User: A site that mixes strands with loops, and greasy side chains with charged ones, poses a chemical problem: how can a binder cover the nonpolar surface without stranding polar groups away from water? My target is a Deinococcus protein containing a thiol:disulfide interchange protein DsbD N-terminal domain, and my binder is a nanobody.

Target: MIPSALLLTLALGAPTLDVRVSAQPGTTFSALAPSTVTVNVGGRDHVRPLRGVPDPSTPDAYTRLLPARLTLPAGTRGPATVRLRLFLCDKARGLCTVQEQTRRVLLTPGRALVVAFNAAPQGWQP

Starting nanobody: QVKLEESGGGSVQAGGSLRLSCAASGHIPSKALMGWFRQVPGKEREGVARISTSNGKTWYADSVRDRFTISQDNAKNTVYLQMNSLKLEDTAIYYCTLLYVDVSVGGKLVKVWGQGTQVTVSS

Predicted complex (target, then binder):
């Protein structure tokens, strides 16, 4: 039988994810609705809207997205997916699209991960 | 469903002016971009000007900056493109556009196009 005090000392730390998004030059991110990051682990979604730096020359747009830091519940561990849903625009041509990207990661209690994405839109739509 | 109705196209001599109008009807989203694309036959469509319906902020293609002005009348859900100092290369079919995100089921980027109006600039 494990004593109660020993069980308390086995409390696990919270894993963290630092999600970073970069883009090709001339790409903006639409602010018409929030781009999002979703972390799925253990069948549960953890969703965070992405914040951005407003583009003073382009309506309802960000020049870049700020890093998103997600702290998951203590003891969270195992395989996870990190899914981005990005609203991208080509600043010069005014063309916009939606892009999804997914990375698989392994979460470890008390550990921090950096997950980097590059927004490189394919097939701009008029 | 949103519909766009353009007007104001026609023929003009180089250096002249035209004013395009685009009226939106239907269930218009509270946050959208309205504006204009143009297409020369045989070439890809290109963005001309856009305006945010919620805050009035504008964008212009470099080729038209300082010659074209986009504006809106919120009460009529109408945007206007004032085209001054027109050049031969401004000859194209001009399409009104509306861009918004449909927030149902994770959001979708929705583009609405008008039928197009011809602008012809002659020397």
């Amino acid at each position: 039988m494990i004593p109660s005090a020993l069980l308390l000392t086995l409390a696990l730390g919270a894993p963290t994810l630092d999600v970073r998004v970069s883009a090709q030059p001339g790409t903006t991110f639409s602010a018409l609705a929030p781009s999002t990051v979703t972390v799925n682990v253990g069948g549960r979604d953890h969703v965070r809207p992405l914040r951005g730096v407003p583009d003073p020359s382009t309506p309802d747009a960000y020049t870049r997205l700020l890093p998103a830091r997600l702290t998951l519940p203590a003891g969270t561990r195992g395989p996870a997916t990190v899914r981005l849903r990005l609203f991208l625009c080509d600043k010069a041509r005014g063309l916009c699209t939606v892009q999804e990207q997914t990375r698989r990661v392994l979460l470890t209690p008390g550990r921090a991960l950096v997950v980097a994405f590059n927004a490189a839109p394919q097939g701009w739509q008029p | 469903q949103v519909k766009l109705e353009e007007s104001g196209g026609g023929s003009v001599q180089a250096g002249g002016s035209l004013r395009l109008s685009c009226a939106a009807s239907g269930h218009i989203p509270s946050k959208a971009l309205m504006g204009w694309f143009r297409q020369v036959p045989g070439k890809e469509r290109e963005g001309v000007a856009r305006i945010s319906t919620s805050n009035g902020k504008t964008w212009y293609a470099d080729s038209v900056r300082d010659r074209f002005t986009i504006s809106q009348d919120n009460a009529k859900n109408t945007v206007y493109l004032q085209m001054n100092s027109l050049k031969l290369e401004d000859t194209a079919i001009y399409y009104c556009t509306l861009l918004y995100v449909d927030v149902s089921v994770g959001g979708k980027l929705v583009k609405v196009w008008g039928q197009g109006t011809q602008v012809t600039v002659s020397s």

Advisor: All structures and binding outcomes here are computed, and none comes from an experiment. Numbering runs sequentially along each chain, without an antibody scheme. Every substitution is in the nanobody and is judged against the parent, the best design so far. The starting design has no reliably predicted binding mode.

User: Does K57I, in CDR2, improve recognition of the target?

Advisor: No, predicted recognition is about the same. Trading a positive charge for a branched hydrocarbon leaves the placement uncertain, and the parent stays.

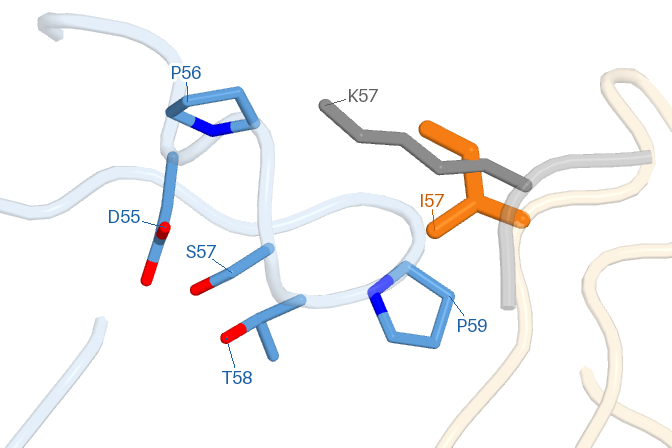
K57I near target residues Asp55 to Pro59, with the old side chain gray, the new one orange and the target blue. In every panel, a dashed line is a polar contact in that particular model; the description keeps to bonds found in a majority of the models.

User: Might the V101L variant, in CDR3, bind more poorly?

Advisor: Yes, poorer binding is expected. Leucine adds a carbon and moves the branch outward, but neither version docks convincingly, so the cause is unclear.

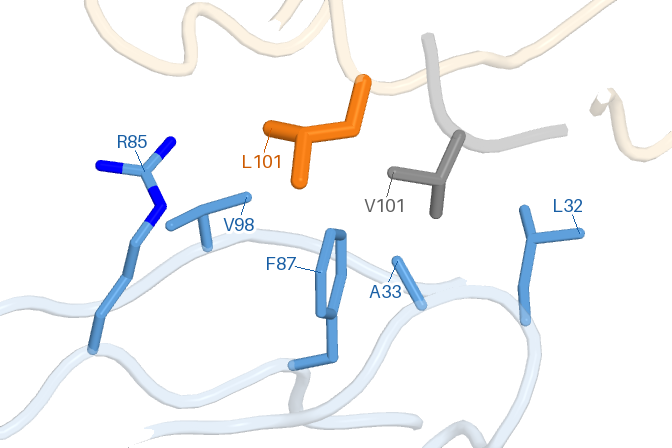
V101L with target Leu32, Ala33, Arg85, Phe87 and Val98.

User: Should L33F, in CDR1, go into affinity maturation?

Advisor: No, it seems to undermine predicted binding. The ring adds nonpolar bulk without settling the nanobody on the target.

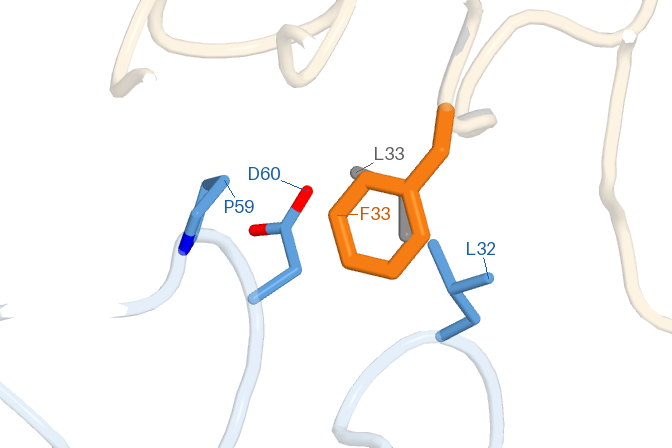
L33F with target Leu32, Pro59 and Asp60.

User: Is binding lost with V101Y?

Advisor: No, it is predicted to be roughly preserved. Valine has no dependable contacts in the parent, whereas tyrosine rests against target Ala33, Pro34 and Phe87. These are plausible partners for a ring, but with no overall gain, valine stays.

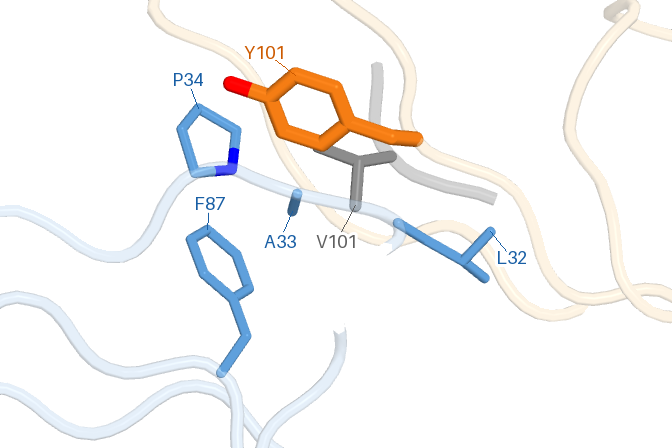
V101Y with target Leu32, Ala33, Pro34 and Phe87.

User: Does L99P, in CDR3, improve recognition?

Advisor: No, modelled recognition worsens. Proline removes a backbone NH and restricts the chain, which might distort the base of the loop, though no trustworthy complex shows this.

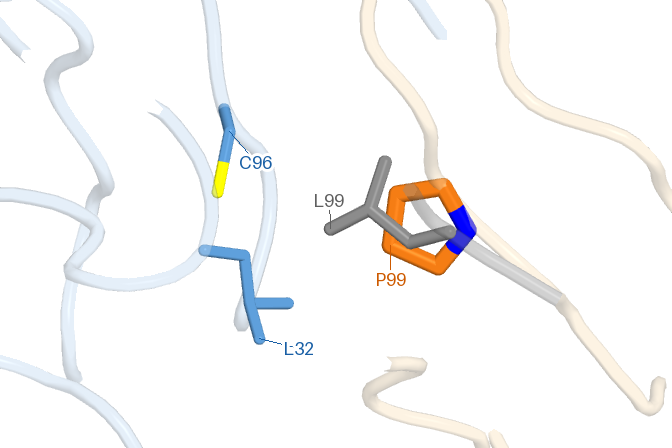
L99P with target Leu32 and Cys96.

User: Might its neighbor Y100K weaken binding?

Advisor: No, predicted binding is similar. Tyrosine has no established partner, and the flexible, charged lysine makes no lasting contact with the target. The parent is unchanged.

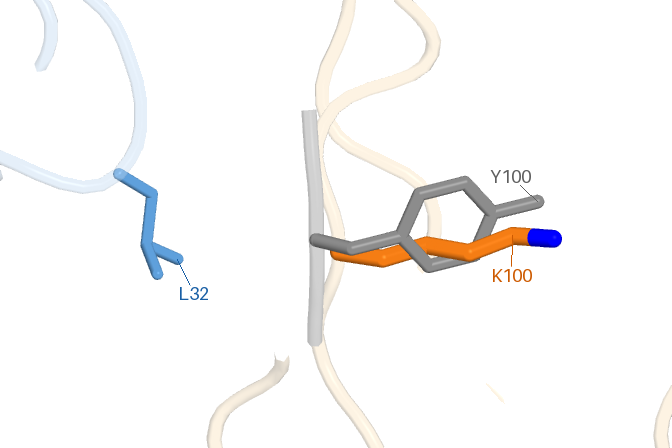
Y100K with target Leu32.

User: Should S52K in CDR2 and L109I in CDR3 go forward together?

Advisor: No, the pair appears to reduce computed binding. One introduces a long cation and the other shifts a branch toward the backbone. The docking remains uncertain, and neither can be blamed alone.

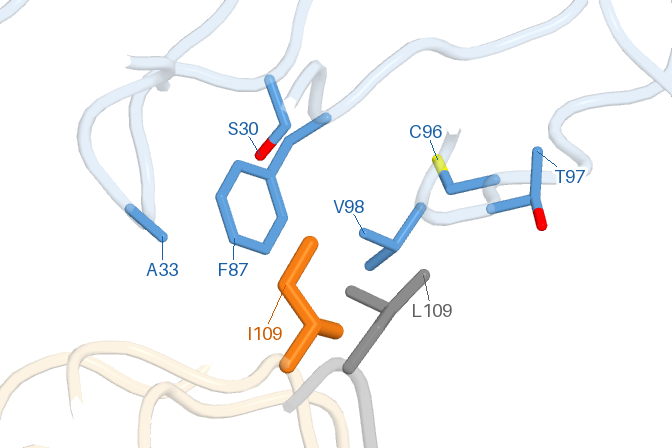
L109I with target Ser30, Ala33, Phe87, Cys96, Thr97 and Val98.

User: Is binding lost with Y100H plus V101R?

Advisor: Yes, it declines in the prediction. CDR3 exchanges a phenol for an imidazole and a small hydrophobe for a positive charge. There are no reliable contacts, before or after, to say which matters.

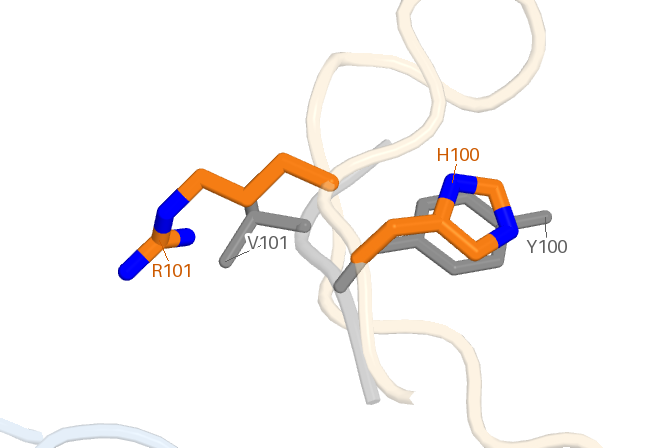
Y100H and V101R, with the old binder laid onto the new pose and no target residue close enough to draw.

User: Does L109D improve recognition?

Advisor: No, recognition is expected to worsen. A carboxylate would be costly to bury where leucine might meet nonpolar surface, but that is conjecture while the complex is so poorly defined. The starting design remains the parent.

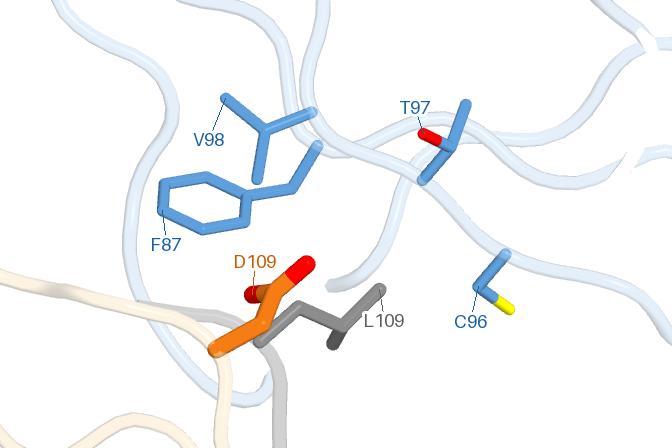
L109D with target Phe87, Cys96, Thr97 and Val98.

User: Might L33E combined with K57I bind more poorly?

Advisor: No, it is predicted to bind far better, and it becomes the parent. The nanobody now has a defined position: Glu33 lies against target Pro59, and Ile57 against target Thr58 and Pro59. Isoleucine suits the threonine methyl and proline ring, while glutamate may offer its methylenes for packing.

Since K57I alone is neutral, the gain needs L33E in this combination. Whether L33E would suffice alone is unknown, and its packing contact does not explain why an acid helps.

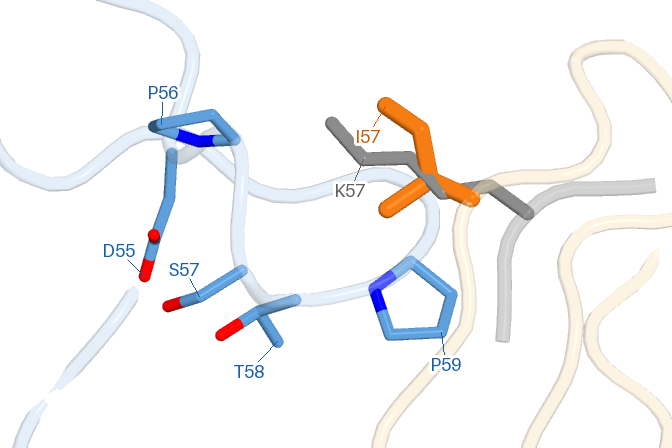
K57I in the double variant, with target residues Asp55 to Pro59.

User: Should K31L, in CDR1, join them?

Advisor: No, predicted binding falls sharply. The parent's Lys31 only grazes target Ala31 and Leu32, yet with leucine the model no longer places the nanobody reliably. Lysine's reach or polar tip may matter, although such light contact hardly accounts for so large a loss.

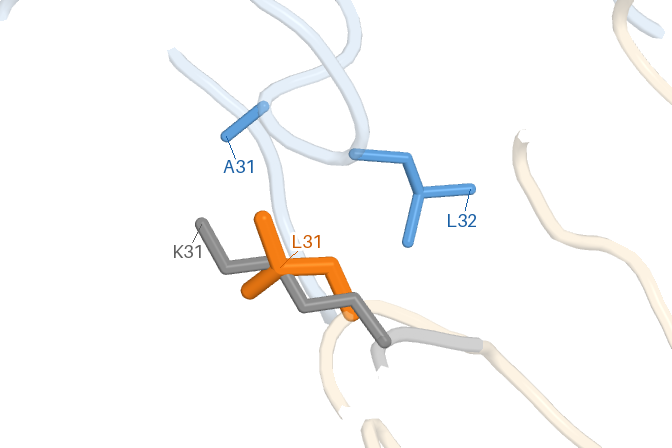
K31L laid onto the earlier design's pose, with target Ala31 and Leu32.

User: Is binding lost with G107S, in CDR3?

Advisor: No, the prediction is a gain, and this becomes the parent. Glycine and serine both make a backbone hydrogen bond to target Arg85, so no new contact explains it. Serine is less flexible and may help hold the loop in its binding shape.

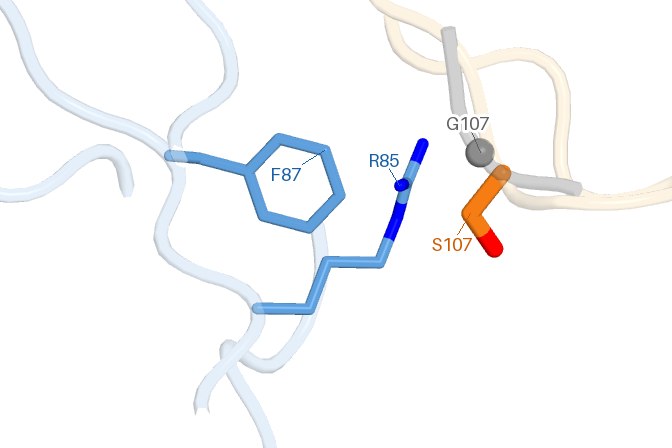
G107S with target Arg85 and Phe87.

User: Does K108Y, next along the loop, improve recognition?

Advisor: No, predicted recognition is much worse, so lysine stays. Both side chains merely brush target Arg85, which leaves the drop unexplained. Lysine may matter through overall charge or loop conformation.

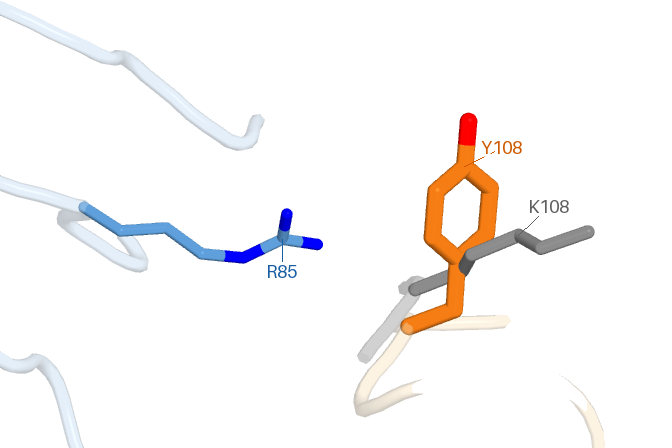
K108Y with target Arg85.

User: Might the G106D variant bind more poorly?

Advisor: Yes, weaker binding is expected, and glycine is retained. The backbone hydrogen bond to target Arg85 survives, but aspartate forms no salt bridge with it. Perhaps the turn needs backbone angles that glycine adopts more easily.

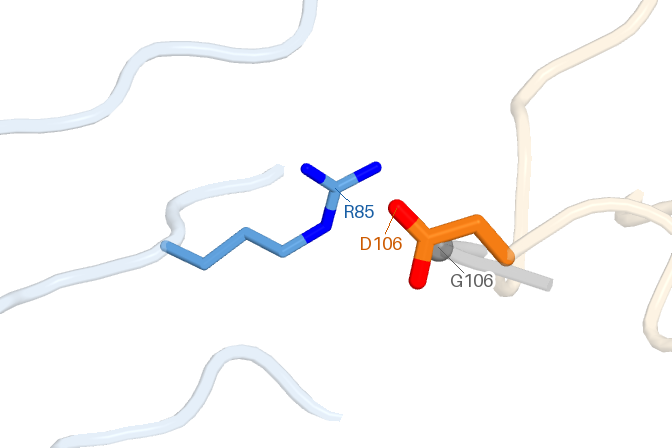
G106D with target Arg85.

User: Should L109F go into affinity maturation?

Advisor: Yes, it seems to boost predicted binding, and it is carried forward. Leucine already sits against target Phe87, Cys96, Thr97 and Val98. Phenylalanine keeps these partners and extends to target Ser30 and Cys89, suggesting that a broad ring covers this largely nonpolar strand surface more fully. The nanobody's Ser107 also comes to rest on target Phe87.

There are costs elsewhere. Nanobody Lys31 loses a hydrogen bond to the backbone of target Ala31, framework Phe37 leaves target Gly94, and framework Glu44 gives up its salt bridge to target Arg93. The improved packing presumably outweighs them.

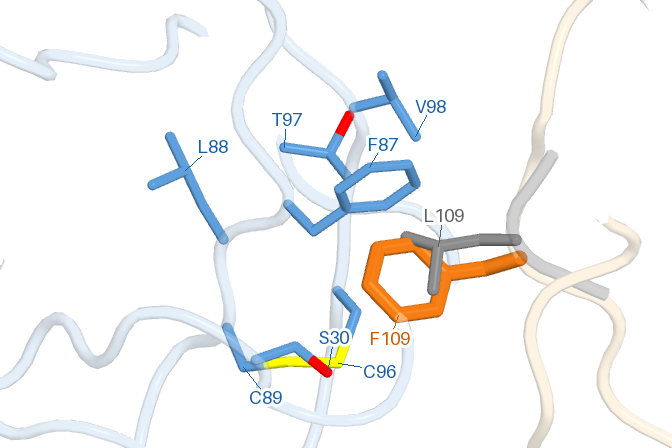
L109F with target Ser30, Phe87, Leu88, Cys89, Cys96, Thr97 and Val98.

User: Which design is best overall?

Advisor: The one carrying L33E, K57I, G107S and L109F. It is predicted to bind far better than the starting design, with a confidently modelled interface.

Final nanobody: QVKLEESGGGSVQAGGSLRLSCAASGHIPSKAEMGWFRQVPGKEREGVARISTSNGITWYADSVRDRFTISQDNAKNTVYLQMNSLKLEDTAIYYCTLLYVDVSVGSKFVKVWGQGTQVTVSS

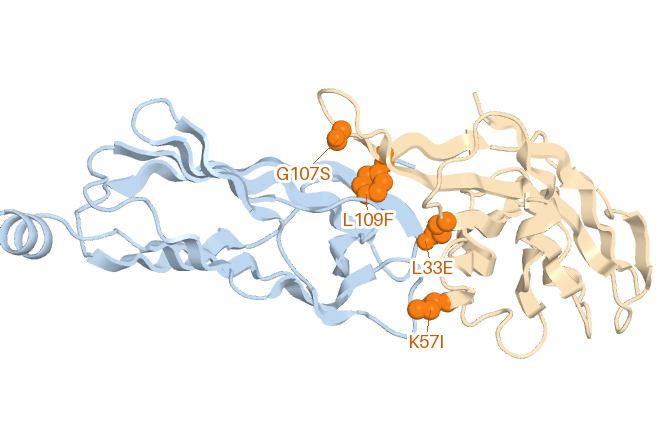
The final complex, with the target pale blue, the binder pale orange and the side chains that differ from the start as orange spheres.

User: What does this target want from a binder?

Advisor: The predictions favor covering two patches. On the target's strands, around Phe87 and Cys96 to Val98, they favor a large aromatic side chain at nanobody position 109. Beside it, nanobody Val101 meets target Leu32, Ala33 and Phe87, and nanobody Leu99 meets target Leu32. Nanobody Gly106 and Ser107 make backbone hydrogen bonds to target Arg85, with glycine preferred at the first position and serine at the second.

On the target's loop around Pro59, they favor the nanobody's Glu33 and Ile57 together, with its Ser52 and Trp59 also enclosing the proline. Polar contacts complete the interface: nanobody Ser52 hydrogen-bonds to target Asp60, and nanobody Arg50 to the backbone of target Lys91.

The predictions most strongly disfavor leucine at nanobody position 31 and tyrosine at 108, even though the lysines there make little contact. They also disfavor aspartate at 106 and, on the weaker evidence of the poorly docked starting design, phenylalanine at 33, proline at 99, leucine at 101 and aspartate at 109.